# Reshaping a minibinder for an ArsR/SmtB regulator

The starting design is a 73-residue helical minibinder that lays its second and third helices against a metalloregulator ArsR/SmtB family transcription factor from Pelagibacterium.

Target sequence: MIRKTLMLSGTQLNSLAEVFRLLGDPNRLRIVMYCMDDPKSVGNIAEKLGLSQTLVSQHLRLLRGARIVVGKRQAKNVFYSVADDHVGGMIVDMVTRVKEGALLVDDVKIRVRPI

Starting design: PPADEEEIEEIVRRLEEIFAEVGAPISRLTRRIIAYMVRREFERNPNATAEEVFEEVKRKFEPFLPVLRELRQ

Computed backbone of the complex, before any changes:
């Protein structure tokens, strides 16, 4: 039985599936997480993640096309940030779910982690 | 503004302060995500107290703090 609450157009469903496909790449996921902090240039991302600027630009083009990130031009550079709070919240939830799977007994090792 | 909006803002401020104290100050973009998570938690559990929402969002966000710290360095 088809749920009435899942009333997406075919175009909407394809767009949603594309978001998950793009986030299923470890390097793209790292880029998005980095963009959840402060806005980042291609140079910032490439240097931080140890990737070429060409590869980072290609990933950002895909992420921007799927509206996972947004770009804002400032002078000679474009700075990228996560597109909205839903994407950000989903990623935080997924990270926490992964960590909870490793720490089901409420291990204090996570609560006391000095920098 | 509704009382729950003021309550949401207070919870977000408390989270922001705690995270800054442990060396993980949050940006404006991250602050918005935390605010979204606070609002979502009240919607999920309408009977939750402000303290219960604070603790739940803190627990959900804390595993992400090491990611932020590493990414900043």
């Amino acid at each position: 039985m088809i749920r009435k609450t899942l009333m997406l157009s075919g175009t909407q469903l394809n767009s949603l599936a594309e978001v998950f496909r793009l986030l299923g790449d470890p390097n793209r996921l790292r880029i998005v997480m980095y963009c959840m902090d402060d806005p980042k240039s291609v140079g910032n991302i490439a240097e931080k993640l140890g990737l070429s600027q060409t590869l980072v630009s290609q990933h950002l083009r895909l992420l921007r096309g799927a509206r996972i990130v947004v770009g804002k031009r400032q002078a000679k550079n474009v700075f990228y940030s996560v597109a909205d709070d839903h994407v950000g919240g989903m990623i935080v939830d997924m990270v926490t779910r992964v960590k909870e799977g490793a720490l089901l007994v409420d291990d204090v090792k996570i609560r006391v982690r000095p920098i | 503004p509704p009382a729950d909006e003021e309550e949401i803002e207070e919870i977000v401020r408390r989270l922001e302060e705690i995270f800054a104290e442990v060396g993980a100050p949050i940006s404006r973009l991250t602050r918005r995500i935390i605010a979204y998570m606070v609002r979502r938690e009240f919607e999920r559990n309408p009977n939750a107290t402000a303290e219960e929402v604070f603790e739940e969002v803190k627990r959900k966000f804390e595993p992400f703090l090491p990611v932020l710290r590493e990414l900043r360095q």

The binder's I33, M37, F61 and F64 cover a largely hydrophobic surface around target M36 and V92, while its R32 and R40 form salt bridges with target D85 and D93. The end of helix 3 reaches target M33, Y34 and K48.

All structures here are predicted, and the binding verdicts are computed from them, not measured. Each design makes one or more swaps in the incumbent, the best binder so far.

## R72→F

Near the end of helix 3, binder R72 forms a salt bridge with target D37. The model's verdict on R72→F is impaired binding. The variant has no reliable pose, so the missing charge pair is only a plausible cause. The starting design stays.

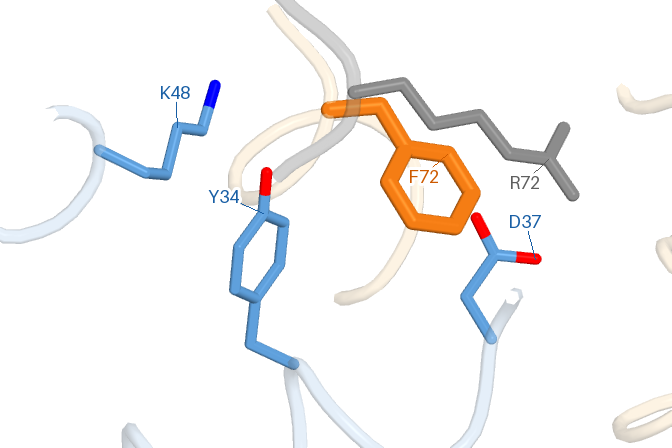
R72→F beside target Y34, D37 and K48, with the old side chain gray, the new one orange and target residues blue. The close-ups each come from a single predicted structure, whose polar contacts are dashed; the text follows the consensus of the predictions, so the two can differ.

## S27→N/M37→A/Q73→N

Binder S27, in a loop, hydrogen-bonds to the backbone of target D37. On helix 2, M37 rests against target V92, and the backbone of the terminal Q73 bonds to target K48. This variant is predicted to be a far weaker binder than the incumbent. Its placement is uncertain. Alanine may leave hydrophobic surface uncovered, but no swap can be singled out.

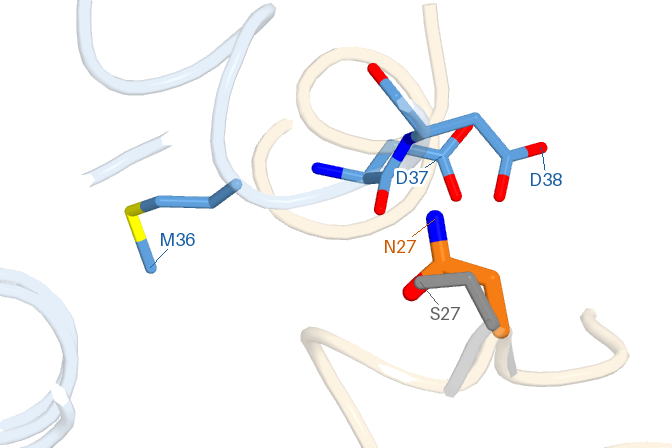
S27→N near target M36, D37 and D38, with the variant laid onto the earlier design's pose.

## T30→I

Early in helix 2, binder T30 hydrogen-bonds to the backbone of target M36. For the T30→I variant, the modelled interface binds better. Isoleucine nestles against target M36, while binder S27 loses its bond to the target's D37 backbone. Nonpolar contact with the methionine seems worth more than the lost hydrogen bonding. This design becomes the incumbent.

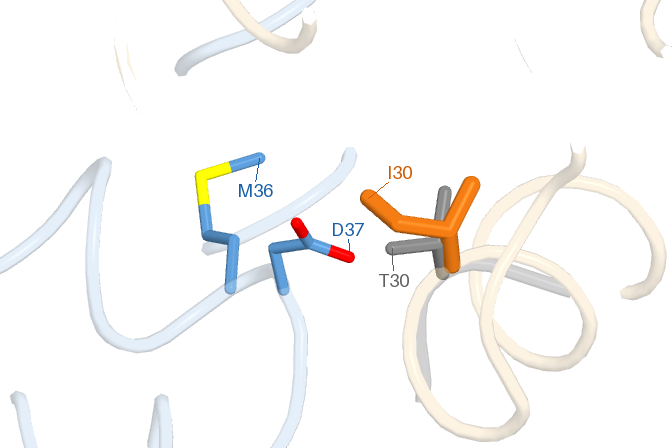
T30→I beside target M36 and D37.

## S27→Y/K60→R/L71→D

Binder S27 hydrogen-bonds to target D37. On helix 3, the backbones of K60 and L71 bond to target T96 and K48 respectively, and L71 also lies against target M33 and Y34. Together, these substitutions sharply reduce predicted affinity, and no dependable pose emerges. Pressing a charged aspartate against hydrophobic side chains is probably costly, though the other swaps may contribute.

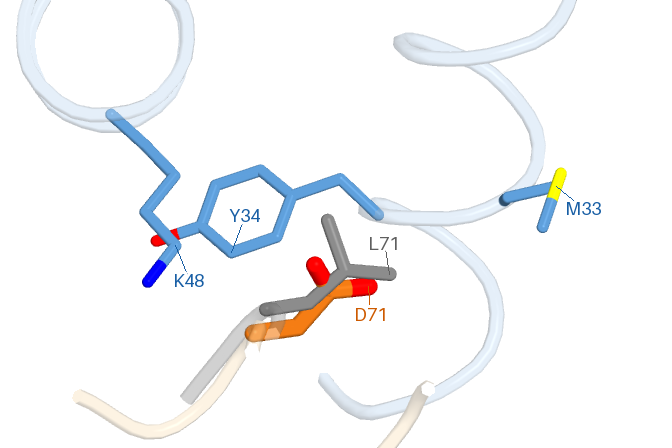
L71→D with target M33, Y34 and K48.

## R72→F with I30 in place

In the incumbent, which now carries I30, R72 both touches target D37 and pairs with its charge. With R72→F, this binder is expected to grip the target far worse. Phenylalanine stays against D37 and its backbone bonds to target K48, while binder L68 loses contact with D37. In this pose, the likely problem is a nonpolar ring facing an acid that has lost its partner.

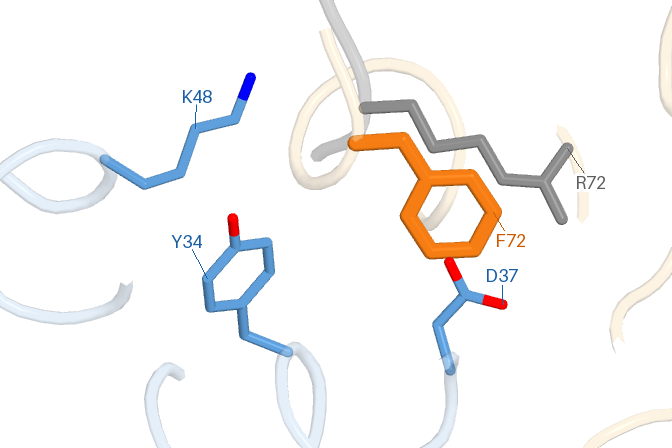
R72→F among target Y34, D37 and K48.

## F42→Y/P63→I

Binder F42, on helix 2, has no consistent target contact, while P63, within helix 3, leans on target T96 and K99. F42→Y/P63→I greatly strengthens predicted binding, and both swaps are carried forward.

Y42 also stays off the target, whereas I63 keeps the proline's partners and adds target E100. Binder K60 gains a salt bridge with target D93, and binder M37 and V67 reach target G89 and V95 respectively. Backbone hydrogen bonds from binder K60, E70 and L71 disappear. Proline disrupts helices, so replacing it may let helix 3 settle more favorably, but the two swaps are not tested separately.

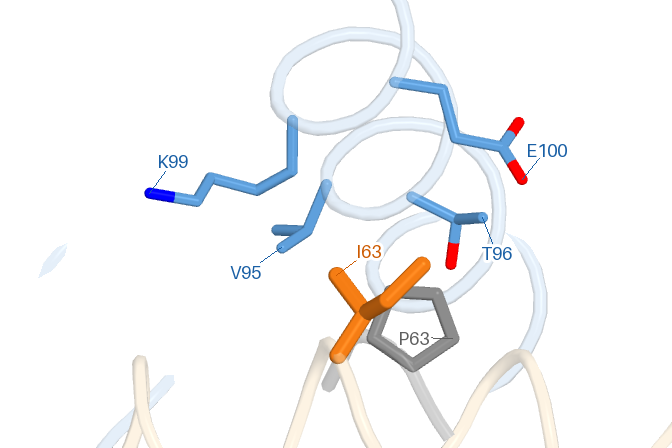
P63→I with target V95, T96, K99 and E100.

## M37→V/R40→K

On helix 2, binder M37 covers target G89 and V92, and binder R40 pairs with target D93. The calculation for M37→V/R40→K returns impaired binding. Valine only grazes G89, and lysine finds no lasting partner. Target D37 gains contact with binder S27, L29 and I30 but loses it with L68. Both replacements keep their general chemistry, which suggests that reach and shape matter here.

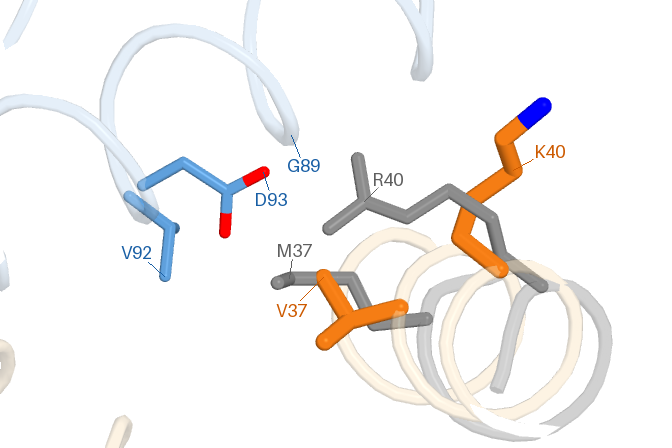
M37→V/R40→K opposite target G89, V92 and D93.

## I33→Y

Binder I33, on helix 2, sits against target M36 and G88. The I33→Y variant is computed to be a weaker binder than the incumbent. Tyrosine keeps those partners and adds target D85, but binder I30 shifts from target M36 to D37, and binder M37 leaves target G89. The larger ring appears to push its neighbors out of position.

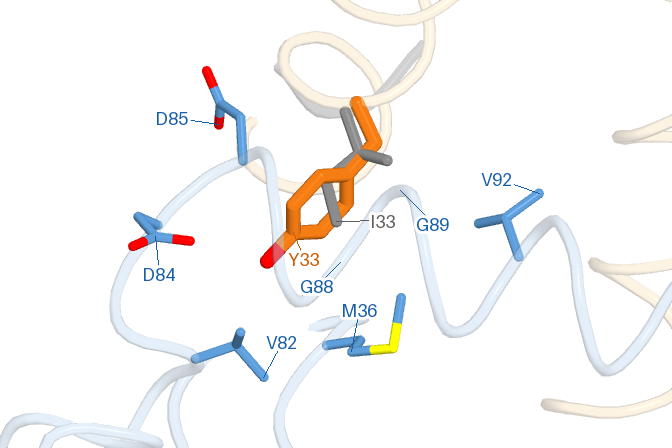
I33→Y among target residues including M36, D85, G88 and G89.

## L29→I

Near the start of helix 2, binder L29 touches target M36 and the target's loop residues D38 and P39. For the L29→I variant, the predicted interface binds about the same. Isoleucine additionally meets target D37 and S81, so a wider footprint need not bring a gain. The incumbent keeps its leucine.

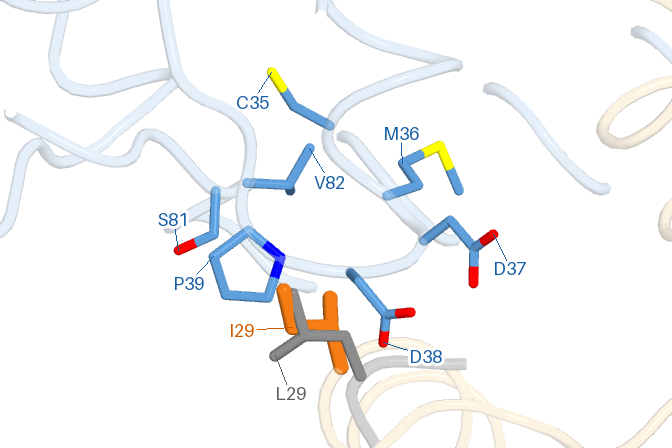
L29→I beside target residues including M36, D37, D38, P39 and S81.

## M37→R

Binder M37 lies over target G89 and V92, one helical turn from binder R40. The M37→R substitution greatly reduces modelled affinity. The new arginine keeps G89, leaves V92 and forms a salt bridge with target D93, which R40 loses. The design apparently gives up hydrophobic contact just to move a charge pair it already has.

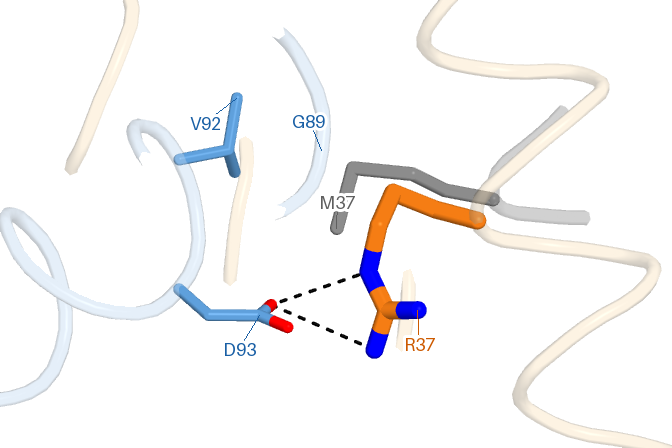
M37→R with target G89, V92 and D93.

## A3→P/L29→I/Y36→H

Binder A3, in the opening loop, has no regular partner. On helix 2, L29 meets target M36, D38 and P39, and Y36 rests on target D85 and H86. With all three swaps, the binder is predicted to grip about as well as before. P3 stays off the interface, I29 adds target S81, and H36 keeps the tyrosine's partners, suggesting that a smaller ring suffices. Binder R32 also gains a hydrogen bond to the target's V82 backbone. The incumbent is unchanged.

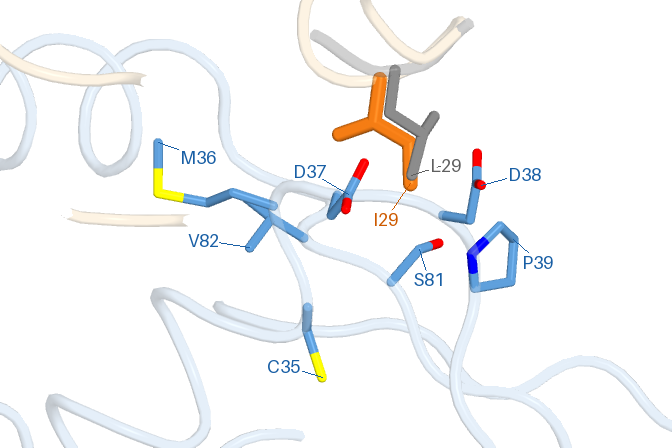
L29→I near target residues including M36, D38, P39, S81 and V82.

## L68→W

On helix 3, binder L68 contacts target M33 and D37. L68→W weakens computed binding. Tryptophan hydrogen-bonds to the target backbone at M33 and M36 and presses on M36 and D37. However, binder L29 loses target D38 and P39, and binder I33 loses target M36. Making room for the ring seems to cost helix 2 its fit.

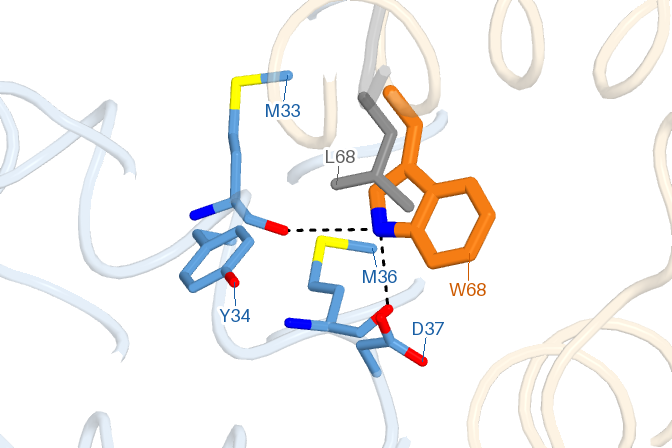
L68→W with target M33, Y34, M36 and D37.

## Y36→H/L71→M/R72→F

Binder Y36 rests on target D85 and H86, and binder L71 on target R30, M33 and Y34. In this incumbent, R72 lies against the similarly charged target K48 and no longer pairs with D37. The model reports improved binding for this design, which becomes the incumbent.

H36 keeps the same partners, and M71 retains only target M33. F72 spreads across target R30, M33, Y34, K48 and L49, with its backbone bonded to K48. R72→F alone hurts the earlier designs, where it breaks a salt bridge. Here it plausibly relieves repulsion, and flexible M71 may make room for the ring, although the gain can only be assigned to the swaps together.

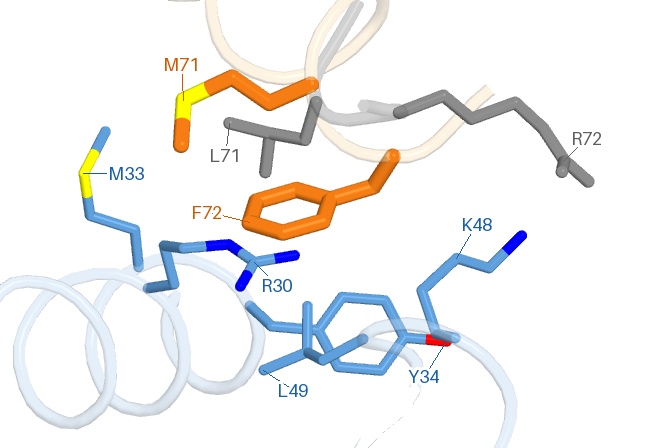
L71→M/R72→F with target R30, M33, Y34, K48 and L49, the old binder laid onto the new pose.

## H36→W

Binder H36 lies against target D85 and H86. The H36→W variant is expected to be a much weaker binder than the incumbent. It cannot be placed with confidence, so contacts offer no explanation. Since tyrosine and histidine both fit, the fused rings may simply be too bulky.

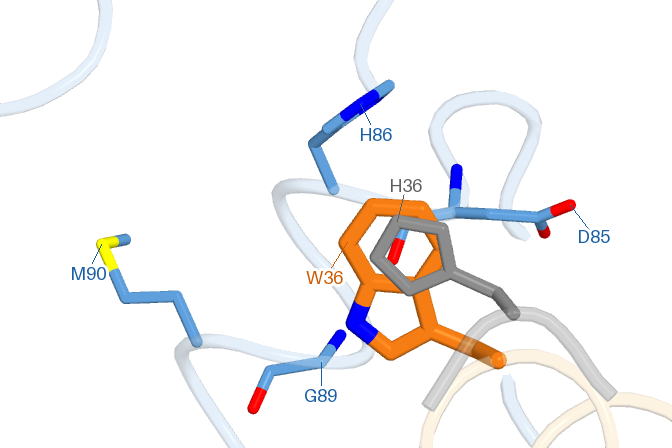
H36→W near target D85, H86, G89 and M90, with the variant laid onto the earlier design's pose.

## L29→N

Binder L29 now touches target M36 through P39, along with S81. For the L29→N variant, the modelled interface binds much as before. Asparagine hydrogen-bonds to target S81 and the backbone of target D37, while binder S27 loses its own bond to that backbone. Polar bonding seems able to replace packing along this target loop. The swap is not kept.

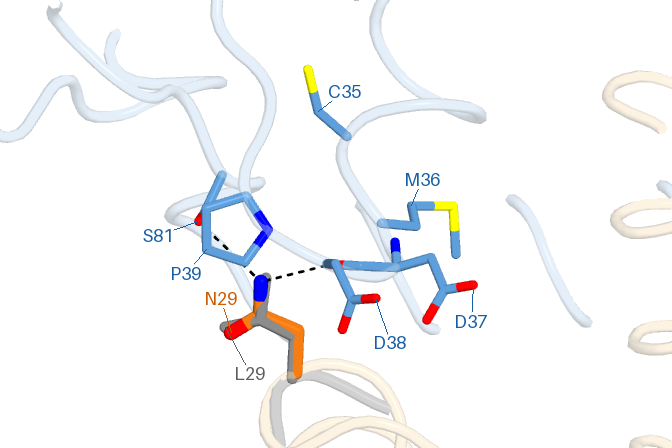
L29→N beside target residues including D37, D38, P39 and S81.

## F61→Y/F64→Y/F72→M

Along helix 3, binder F61 touches target V92, F64 covers target M36, V92 and V95, and F72 fills the site around target Y34. These substitutions strongly reduce predicted affinity. Y61 loses steady contact, Y64 keeps its partners and adds target M33, and M72 holds only target Y34, K48 and L49. Hydroxyls in hydrophobic surroundings and the missing ring at 72 could each contribute.

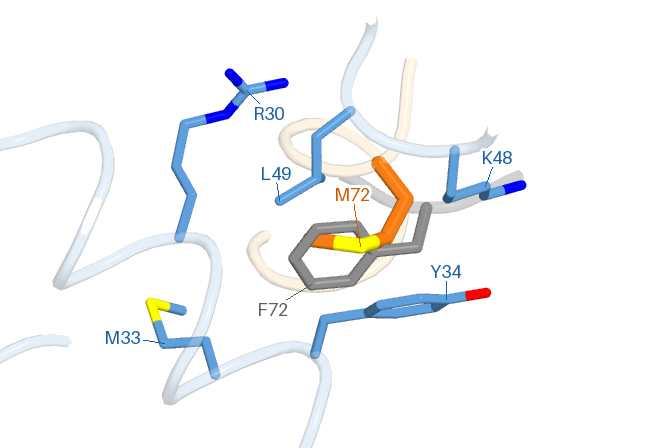
F72→M with target R30, M33, Y34, K48 and L49.

## Q73→H

The binder's terminal Q73 only brushes target K48. With Q73→H, the predicted grip is about the same. Histidine makes equally faint contact, so this position probably contributes little. The incumbent stays.

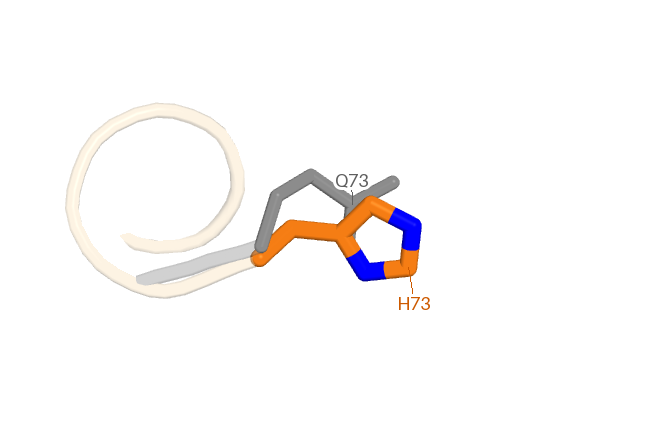
Q73→H, with no target residue close enough to be drawn.

## K60→L/F64→L

Binder K60 forms a salt bridge with target D93, and binder F64 sits against target M36, V92 and V95. K60→L/F64→L severely weakens predicted binding, leaving no trustworthy pose to inspect. The lost charge, the smaller side chain at 64 or both may be responsible.

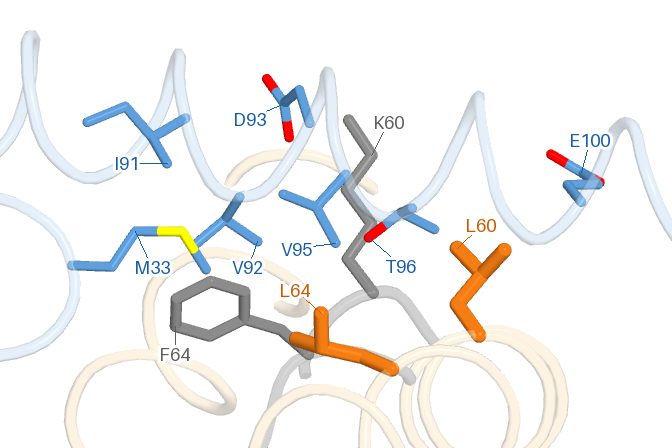
K60→L/F64→L among target residues including V92, D93, V95 and T96.

## The best design

The best design overall comes from the Y36→H/L71→M/R72→F step and carries T30→I/Y36→H/F42→Y/P63→I/L71→M/R72→F. It is predicted to bind far better than the start, with a confidently modelled interface.

Final sequence: PPADEEEIEEIVRRLEEIFAEVGAPISRLIRRIIAHMVRREYERNPNATAEEVFEEVKRKFEIFLPVLREMFQ

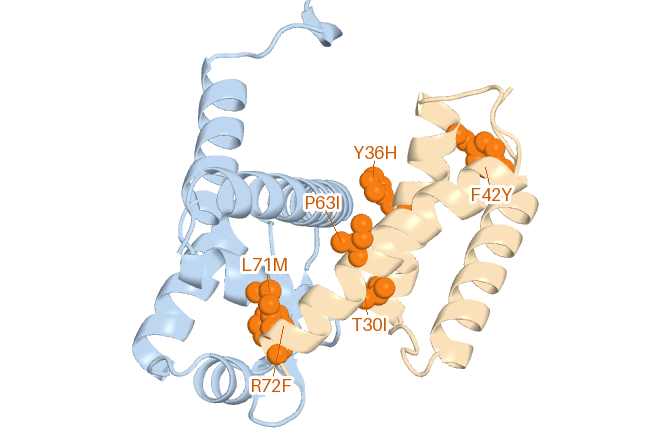
The whole final complex, with the target pale blue, the binder pale orange and side chains that differ from the start as orange spheres.

## What this target wants

The predictions favor a hydrophobic center over target M36, G88, G89, V92 and V95. The binder supplies it with compact isoleucines at 30 and 33, a long methionine at 37, and phenylalanines at 61 and 64. Positive side chains border this center: binder R32 pairs with target D85, R40 and K60 with target D93, and R59 with target E100.

On helix 3, the favored design has isoleucine in place of proline at 63, tested only alongside Y42. Phenylalanine at 72 suits the site around target Y34 and L49 when it arrives with M71 and H36 and has no salt bridge to break. Binder position 36 accepts tyrosine or histidine, and positions 29 and 73 tolerate the swaps tried singly there.

The predictions argue against extra bulk at binder positions 33, 36 and 68, and against an arginine at 37 that competes with R40. Combined swaps also suggest, less directly, avoiding shorter side chains at 37 and 40, an acid at 71, and replacements for the central phenylalanines.